Side-chain changes in a minibinder modelled against a bacterial GAF domain-containing protein

Target sequence: MDVLTLATVTNLLSVARRCTRAQAGTVYRREAEGLVFLVTQNDTLAHSVGHAASADLLTRIPLRSTEPSVAMYVALTGMTLDIPDAYAIPADKPYAFDPRIDARSGFRTVSMLVVPLRSPIDGVLQLINATNDHGDIVPFSCDAEPAIQELVSVESEALPRLDAPA

Starting binder sequence (68 residues): RERELERRLRELERQLREAVETSPDGIAVTPLTFDDGRFLVLNMNVTPENLEEAIEVGSEAVRAFFDQ

Folding the sequences together gives this model.
Amino acid sequence: MDVLTLATVTNLLSVARRCTRAQAGTVYRREAEGLVFLVTQNDTLAHSVGHAASADLLTRIPLRSTEPSVAMYVALTGMTLDIPDAYAIPADKPYAFDPRIDARSGFRTVSMLVVPLRSPIDGVLQLINATNDHGDIVPFSCDAEPAIQELVSVESEALPRLDAPA
Amino acid sequence: RERELERRLRELERQLREAVETSPDGIAVTPLTFDDGRFLVLNMNVTPENLEEAIEVGSEAVRAFFDQ
């Protein structure tokens, strides 16, 4: 990944988190067999082991196209998902929350807003745990999805092509 | 504040140089924890040939995150 792409994706994630007051988030790039993260951000050390072990786990458990994770579903379908509580997704949904990273990090994912990224970036923007003025974790507001979809549309046009030959 | 940024950039560079030496896949995962408790992880492909570019790429991402 070139200099402009990673820094731009990092800034996109930061702006998106500020717009929605999200505690955390991850940008994934889609690859032939799944999703590989590019950047993850978290505002709090309150996750009890928010250290190198969590990062190592992100590398060791890539999201695969054969698994119905929230992010993978968004990548495959192009649909945006707004999930009030990751641990309370109805069993009849074609996606489920994968708790493995939470389990290793001690961080608890609750609310999620997960948006597809388009060409030239083929991936997923995942926002986690919107907060209110008191710092409580709340569902993302009804205004968050259209705001993030607009943000992604503008920032994608500015990003260099990720699939360009080196 | 400026001293912290310099420490995080040095830590990133150290992790990337280590990854070139130890990662057979050329994958560098670089976790950084900041004094305010914020956490950033970058995932980059590194090789001996692109190491200096990778350091520049990661450094710009760290600066973008830090300046928020």

The site comprised a target strand (V36 to N42), the loop and helical residues following it, and the N-terminal helix. In the starting design, the binder's second strand paired with the target strand through backbone hydrogen bonds, joining binder F39, V41 and N43 to target N42, T40 and L38, respectively. The binder's first strand lay against target F37, A55 and T59, and its second helix ran along the target's N-terminal helix. All structures and outcomes described here were predicted by computation, and none was measured experimentally.

(1) The first candidate carried R38→N in the binder's second strand, and predicted affinity decreased sharply relative to the starting design. Binder R38 had rested against target D43, whereas the candidate could not be placed reliably on the target. Asparagine is shorter than arginine and uncharged, so the change may have removed a favorable positive charge near the aspartate.

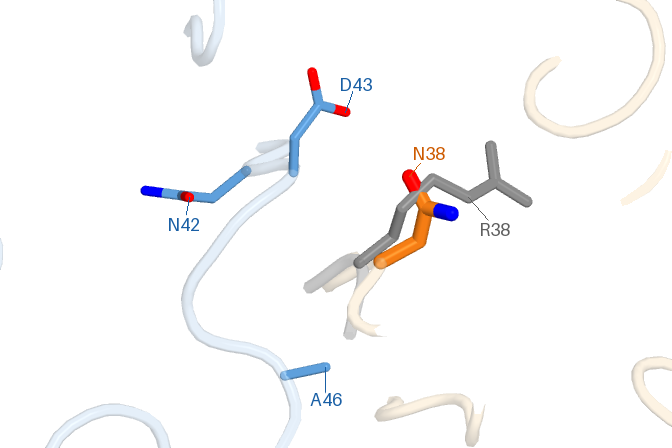
R38→N near target N42, D43 and A46, with the old side chain in gray, the new one in orange and target residues in blue, as in all close-ups. Each close-up shows one of several predicted models, with close polar atoms joined by dashes; the description keeps to bonds found in a majority of the models.

(2) With P31→D in the binder's first strand, the candidate came out far behind in the prediction. Both the proline and the aspartate touched target A55, so no lost contact explained the result. A carboxylate is a poor partner for an alanine methyl group, and proline's restraint on the backbone may also have mattered.

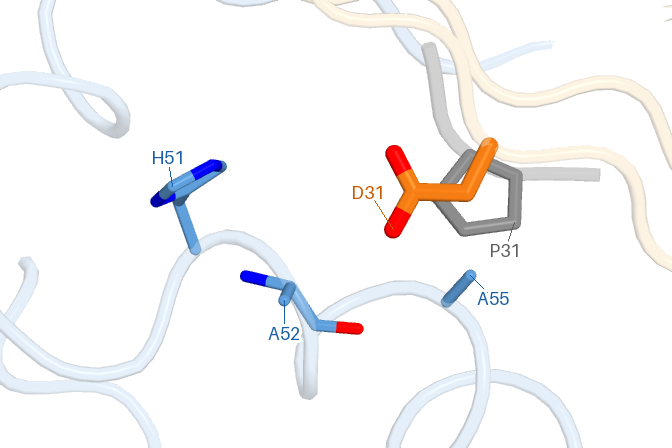
P31→D beside target H51, A52 and A55.

(3) The binder changes L42→I, in the second strand, and F65→A, in the second helix, together gave a much lower predicted affinity. Binder L42 had packed against target V39, and binder F65 against target Q41; the candidate had no dependable binding geometry. Isoleucine branches closer to the backbone than leucine, and alanine leaves most of a phenyl ring's space empty. Either could have loosened the packing.

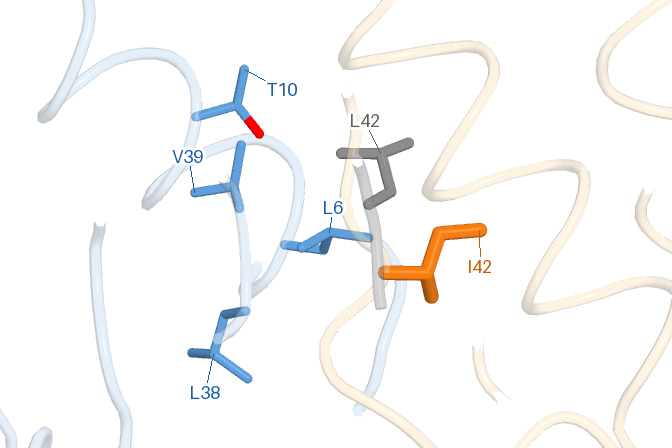
L42→I, overlaid on the earlier design's pose, with target L6, T10, L38 and V39.

(4) A candidate combining G37→M, R38→I and L42→F in the binder's second strand was markedly inferior by the score. Binder G37 had grazed target N42 to L45, R38 had met target D43, and L42 had met target V39. The model offered no trustworthy placement afterwards. Added bulk at positions 37 and 42 and the lost charge at 38 were all plausible causes.

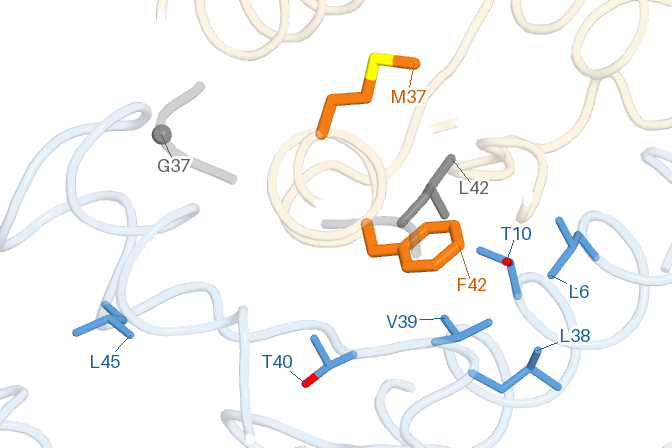
L42→F and G37→M with target L6, T10, L38, V39, T40 and L45.

(5) Q68→S, at the binder's C-terminus, increased predicted affinity. The glutamine had packed against target S14 and hydrogen-bonded to it, while the serine only brushed target S14 and R18. That hydrogen bond was evidently dispensable, although the contacts did not explain the gain. One possibility is that a short polar residue was easier to accommodate at this edge of the interface. The candidate became the best design so far.

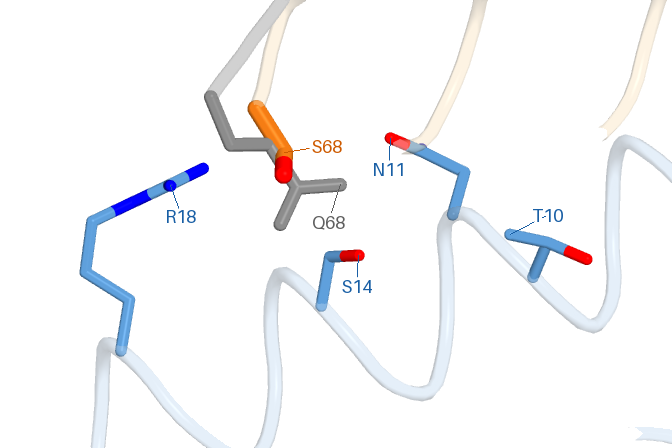
Q68→S near target T10, N11, S14 and R18.

(6) L42→Q, F65→Y and S68→A left predicted affinity essentially unchanged from the best design so far. Binder Q42 lay against target L6, whereas the leucine had contacted target V39. Binder Y65 kept the contact with target Q41 and added hydrogen bonds to target D43 and the backbone of target N42, as its hydroxyl group allows. Binder A68 made no lasting contact, and binder V41 stopped packing against target T40. The new polar interactions may have offset the lost packing. These changes were not kept.

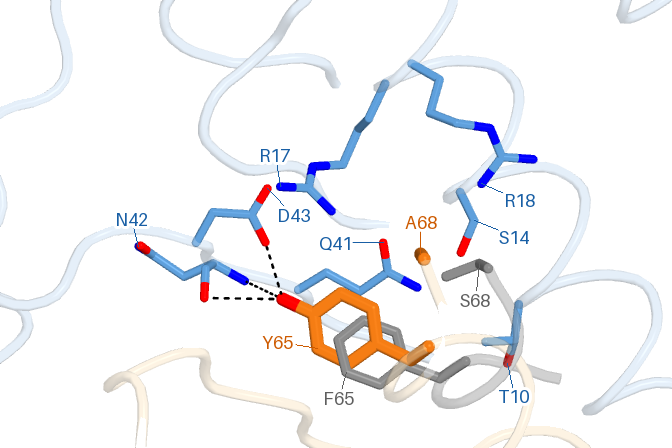
F65→Y and S68→A with target T10, S14, R18, Q41, N42 and D43.

(7) Predicted affinity was far lower with V29→G in the binder's first strand and E56→I in its second helix. In the best design so far, binder V29 had lightly touched target F37, A55 and T59, and binder E56 had rested on target V3. No reliable complex was obtained. Glycine removes a nonpolar side chain and tends to destabilize strands, while isoleucine favors a helix less than glutamate does, so the binder's own fold may have suffered.

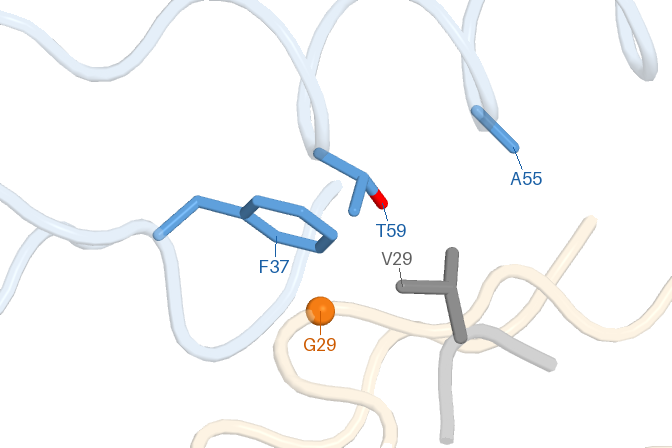
V29→G, overlaid on the earlier design's pose, with target F37, A55 and T59.

(8) G37→H, F65→Y and S68→E were together expected to hurt binding severely. Binder G37 had been close to target N42, D43 and L45, F65 had lain against target Q41, and S68 had skimmed target S14 and R18. The candidate's position on the target was uncertain. Because Y65 had appeared in candidate 6 without a net penalty, suspicion fell more on the other changes, particularly a histidine ring where there had been no side chain.

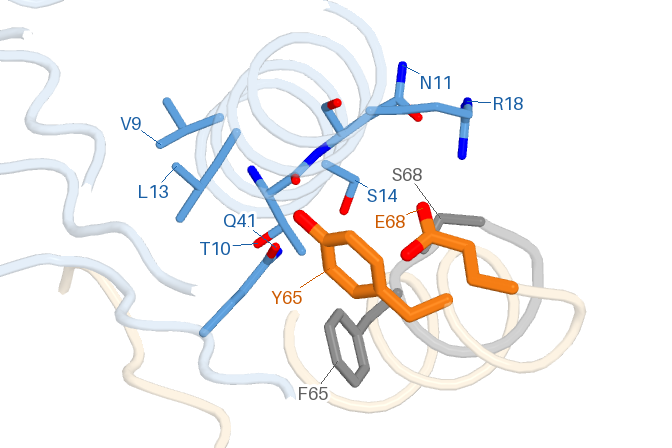
F65→Y and S68→E, overlaid on the earlier design's pose, with target T10, N11, S14, R18 and Q41.

(9) The next candidate carried R38→M, E56→R and E60→R, and its predicted affinity decreased steeply. Binder R38 had contacted target D43, and both glutamates of the binder's second helix had packed against target V3. The model found no convincing arrangement for the new sequence. Losing R38 had already been costly on its own, so the effect of reversing the charges on the helix could not be judged separately.

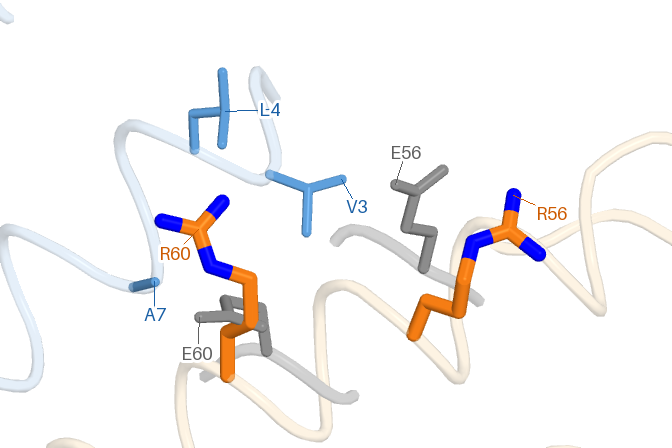
E60→R and E56→R near target V3, L4 and A7.

(10) F39→E in the binder's second strand and A61→P in its second helix put the candidate far behind in the prediction. Binder E39 retained the backbone hydrogen bond to target N42 but lost the phenylalanine's packing against target N42, L45 and H51. Binder P61 touched target A7 as well as L6, the alanine's partner. The binder shifted, its V41 reaching target L58 while its M44 and V57 left target L6. Proline disrupts helical hydrogen bonding and may have caused this movement, though a contribution from the glutamate could not be excluded.

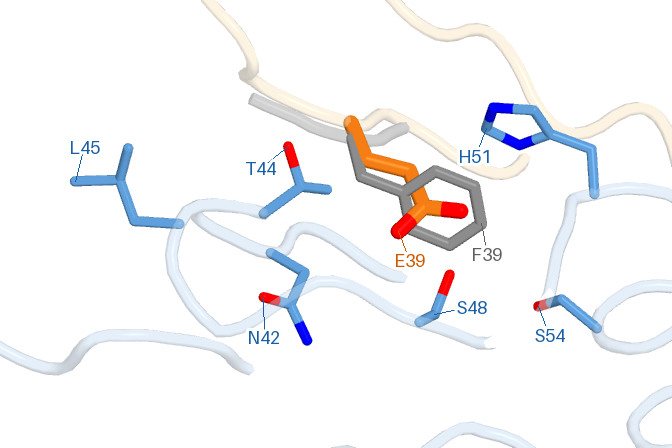
F39→E with target N42, T44, L45, S48, H51 and S54.

(11) With F39→T and V41→E, both in the binder's second strand, predicted affinity was higher. The backbone hydrogen bonds to target N42 and T40 persisted. However, binder T39 gave up the packing against target N42, L45 and H51, and binder E41 gave up that against target F37 and T40. The contacts therefore did not account for the gain, although threonine's preference for strands may have helped. The pairing appeared able to hold without either original side chain. Both changes were carried forward.

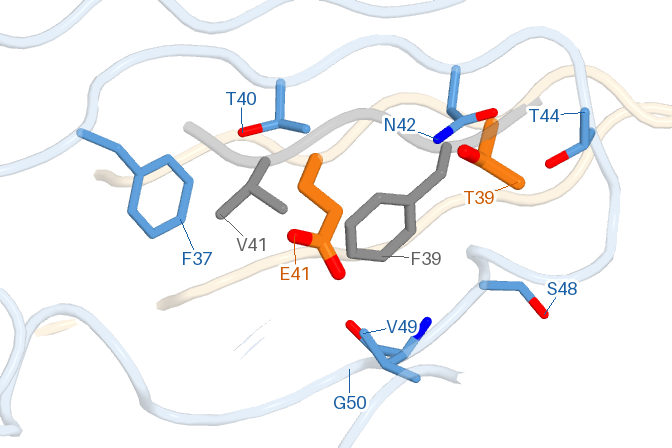
F39→T and V41→E with target F37, T40, N42, T44 and S48.

(12) G37→N, R38→Y and L42→I produced a candidate that was far inferior by the score to the new best design so far. Binder G37 and R38 had made only glancing contacts around target N42 and D43, and binder L42 had packed against target V39. No binding mode could be assigned with confidence. As in candidate 4, glycine's compactness and backbone freedom were lost along with the arginine's charge and the leucine's shape, leaving the cause unresolved.

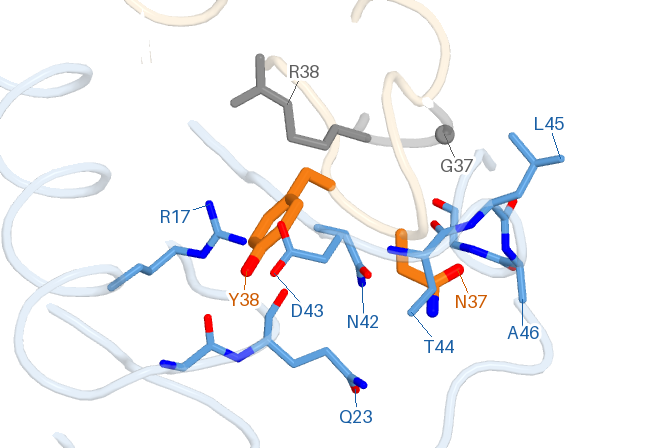
G37→N and R38→Y, overlaid on the earlier design's pose, with target N42, D43, T44, L45 and A46.

(13) A large decrease in predicted affinity followed E53→A and E60→R in the binder's second helix. Binder E53 had just reached target M1 and D2, and binder E60 had lain against target V3; the candidate lacked a well-defined placement. Both changes removed negative charge near the start of the target helix, where the helix dipole can favor it. This explanation would also fit candidate 9, but neither candidate isolated E60→R.

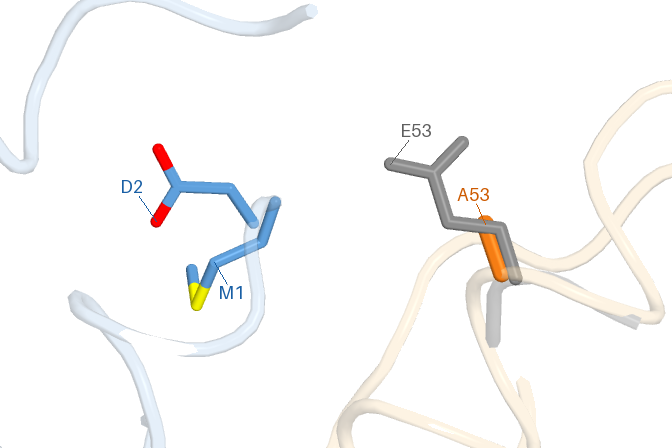
E53→A, overlaid on the earlier design's pose, with target M1 and D2.

(14) The candidate with T39→L, E41→V and A64→V came out ahead in the prediction. In the binder's second strand, L39 added packing against target N42 and L45, and the restored V41 again met target F37, with both backbone hydrogen bonds intact. In the second helix, binder V64 packed against target T10 and N11, where alanine had scarcely reached target A7 and T10. Binder E60 also gained contact with target A7. Medium-sized nonpolar side chains probably covered these surfaces more fully, though no single change could be credited. All three were kept.

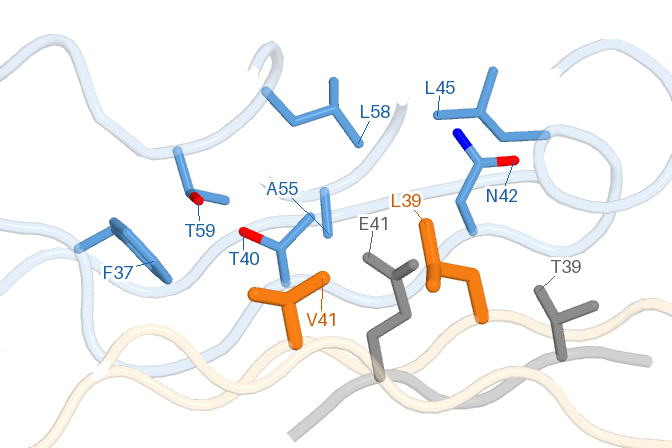
E41→V and T39→L with target F37, T40, N42, L45, A55 and T59.

(15) For G37→K and M44→F, in the binder's second strand, predicted affinity was much lower than for the best design so far. Binder K37 formed a backbone hydrogen bond with target L45, in a region the glycine had only grazed, and binder R38 gained a salt bridge to target D43. However, binder L39 lost its packing against target N42, and binder F44 touched target L6 without the methionine's additional contact with target M1. The new polar interactions apparently did not compensate for strain at position 37 or a poorer fit of the rigid ring at 44.

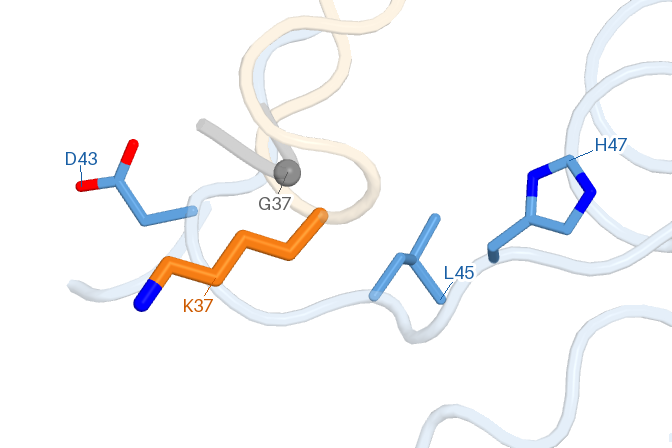
G37→K near target D43, L45 and H47.

(16) R38→N, V57→I and V64→M were jointly expected to hurt binding considerably. Binder N38, like the arginine, made only faint contact near target N42 and D43. Binder I57 kept target V3 and L6 but lost M1 and D2, while binder M64 reached target A7 in addition to T10 and N11. Binder L40 gained contact with target Q41 and binder S68 a backbone hydrogen bond to target R18, but binder A61 left target L6. The larger side chains may have displaced the binder's helix, although R38→N alone had caused a large decrease in candidate 1.

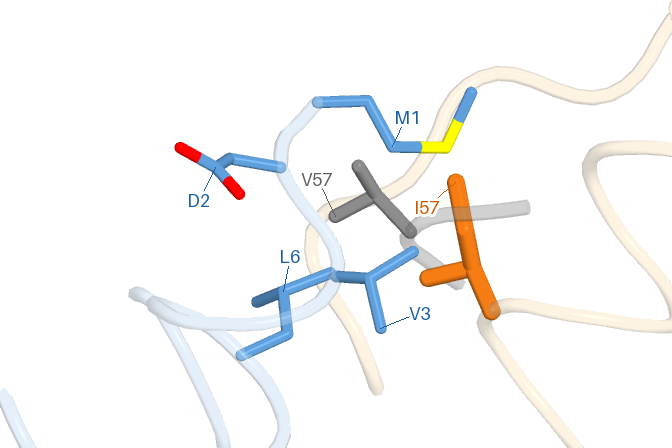
V57→I with target M1, D2, V3 and L6.

Candidate 14 was the best design overall. It differed from the start by F39→L, A64→V and Q68→S, its predicted affinity was far higher, and its interface was modelled with confidence.

Final binder sequence: RERELERRLRELERQLREAVETSPDGIAVTPLTFDDGRLLVLNMNVTPENLEEAIEVGSEAVRVFFDS

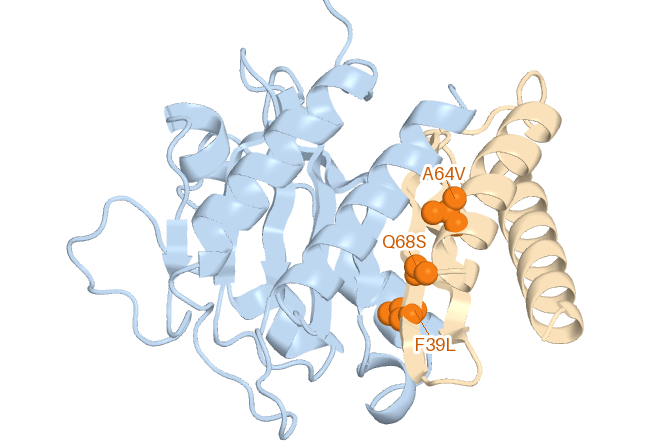
The final complex, with the target in pale blue, the binder in pale orange and side chains that differ from the start as orange spheres.

Overall, the predictions favored a binder that paired its strand with the target's, through backbone hydrogen bonds from positions 39, 41 and 43 to target N42, T40 and L38. Around this pairing they favored moderately sized nonpolar side chains: binder L39 against target L45, V29 and V41 against target F37, P31 against target A55, and L42 and M44 against target L6. Positions 39 and 41 also tolerated a polar pair. Along the target's N-terminal helix, the preferred arrangement was compact V57, A61 and V64, flanked by glutamates at 53, 56 and 60. An aromatic residue at 65 suited target Q41, and serine was preferred to glutamine at 68.

The clearest changes to avoid were R38→N and P31→D, each strongly unfavorable alone in the predictions. Replacing binder G37, removing the helix glutamates or putting proline in that helix also accompanied large predicted losses, though only in combination with other changes. Extra hydrogen bonds or a salt bridge did not raise predicted affinity in candidates that lost packing elsewhere.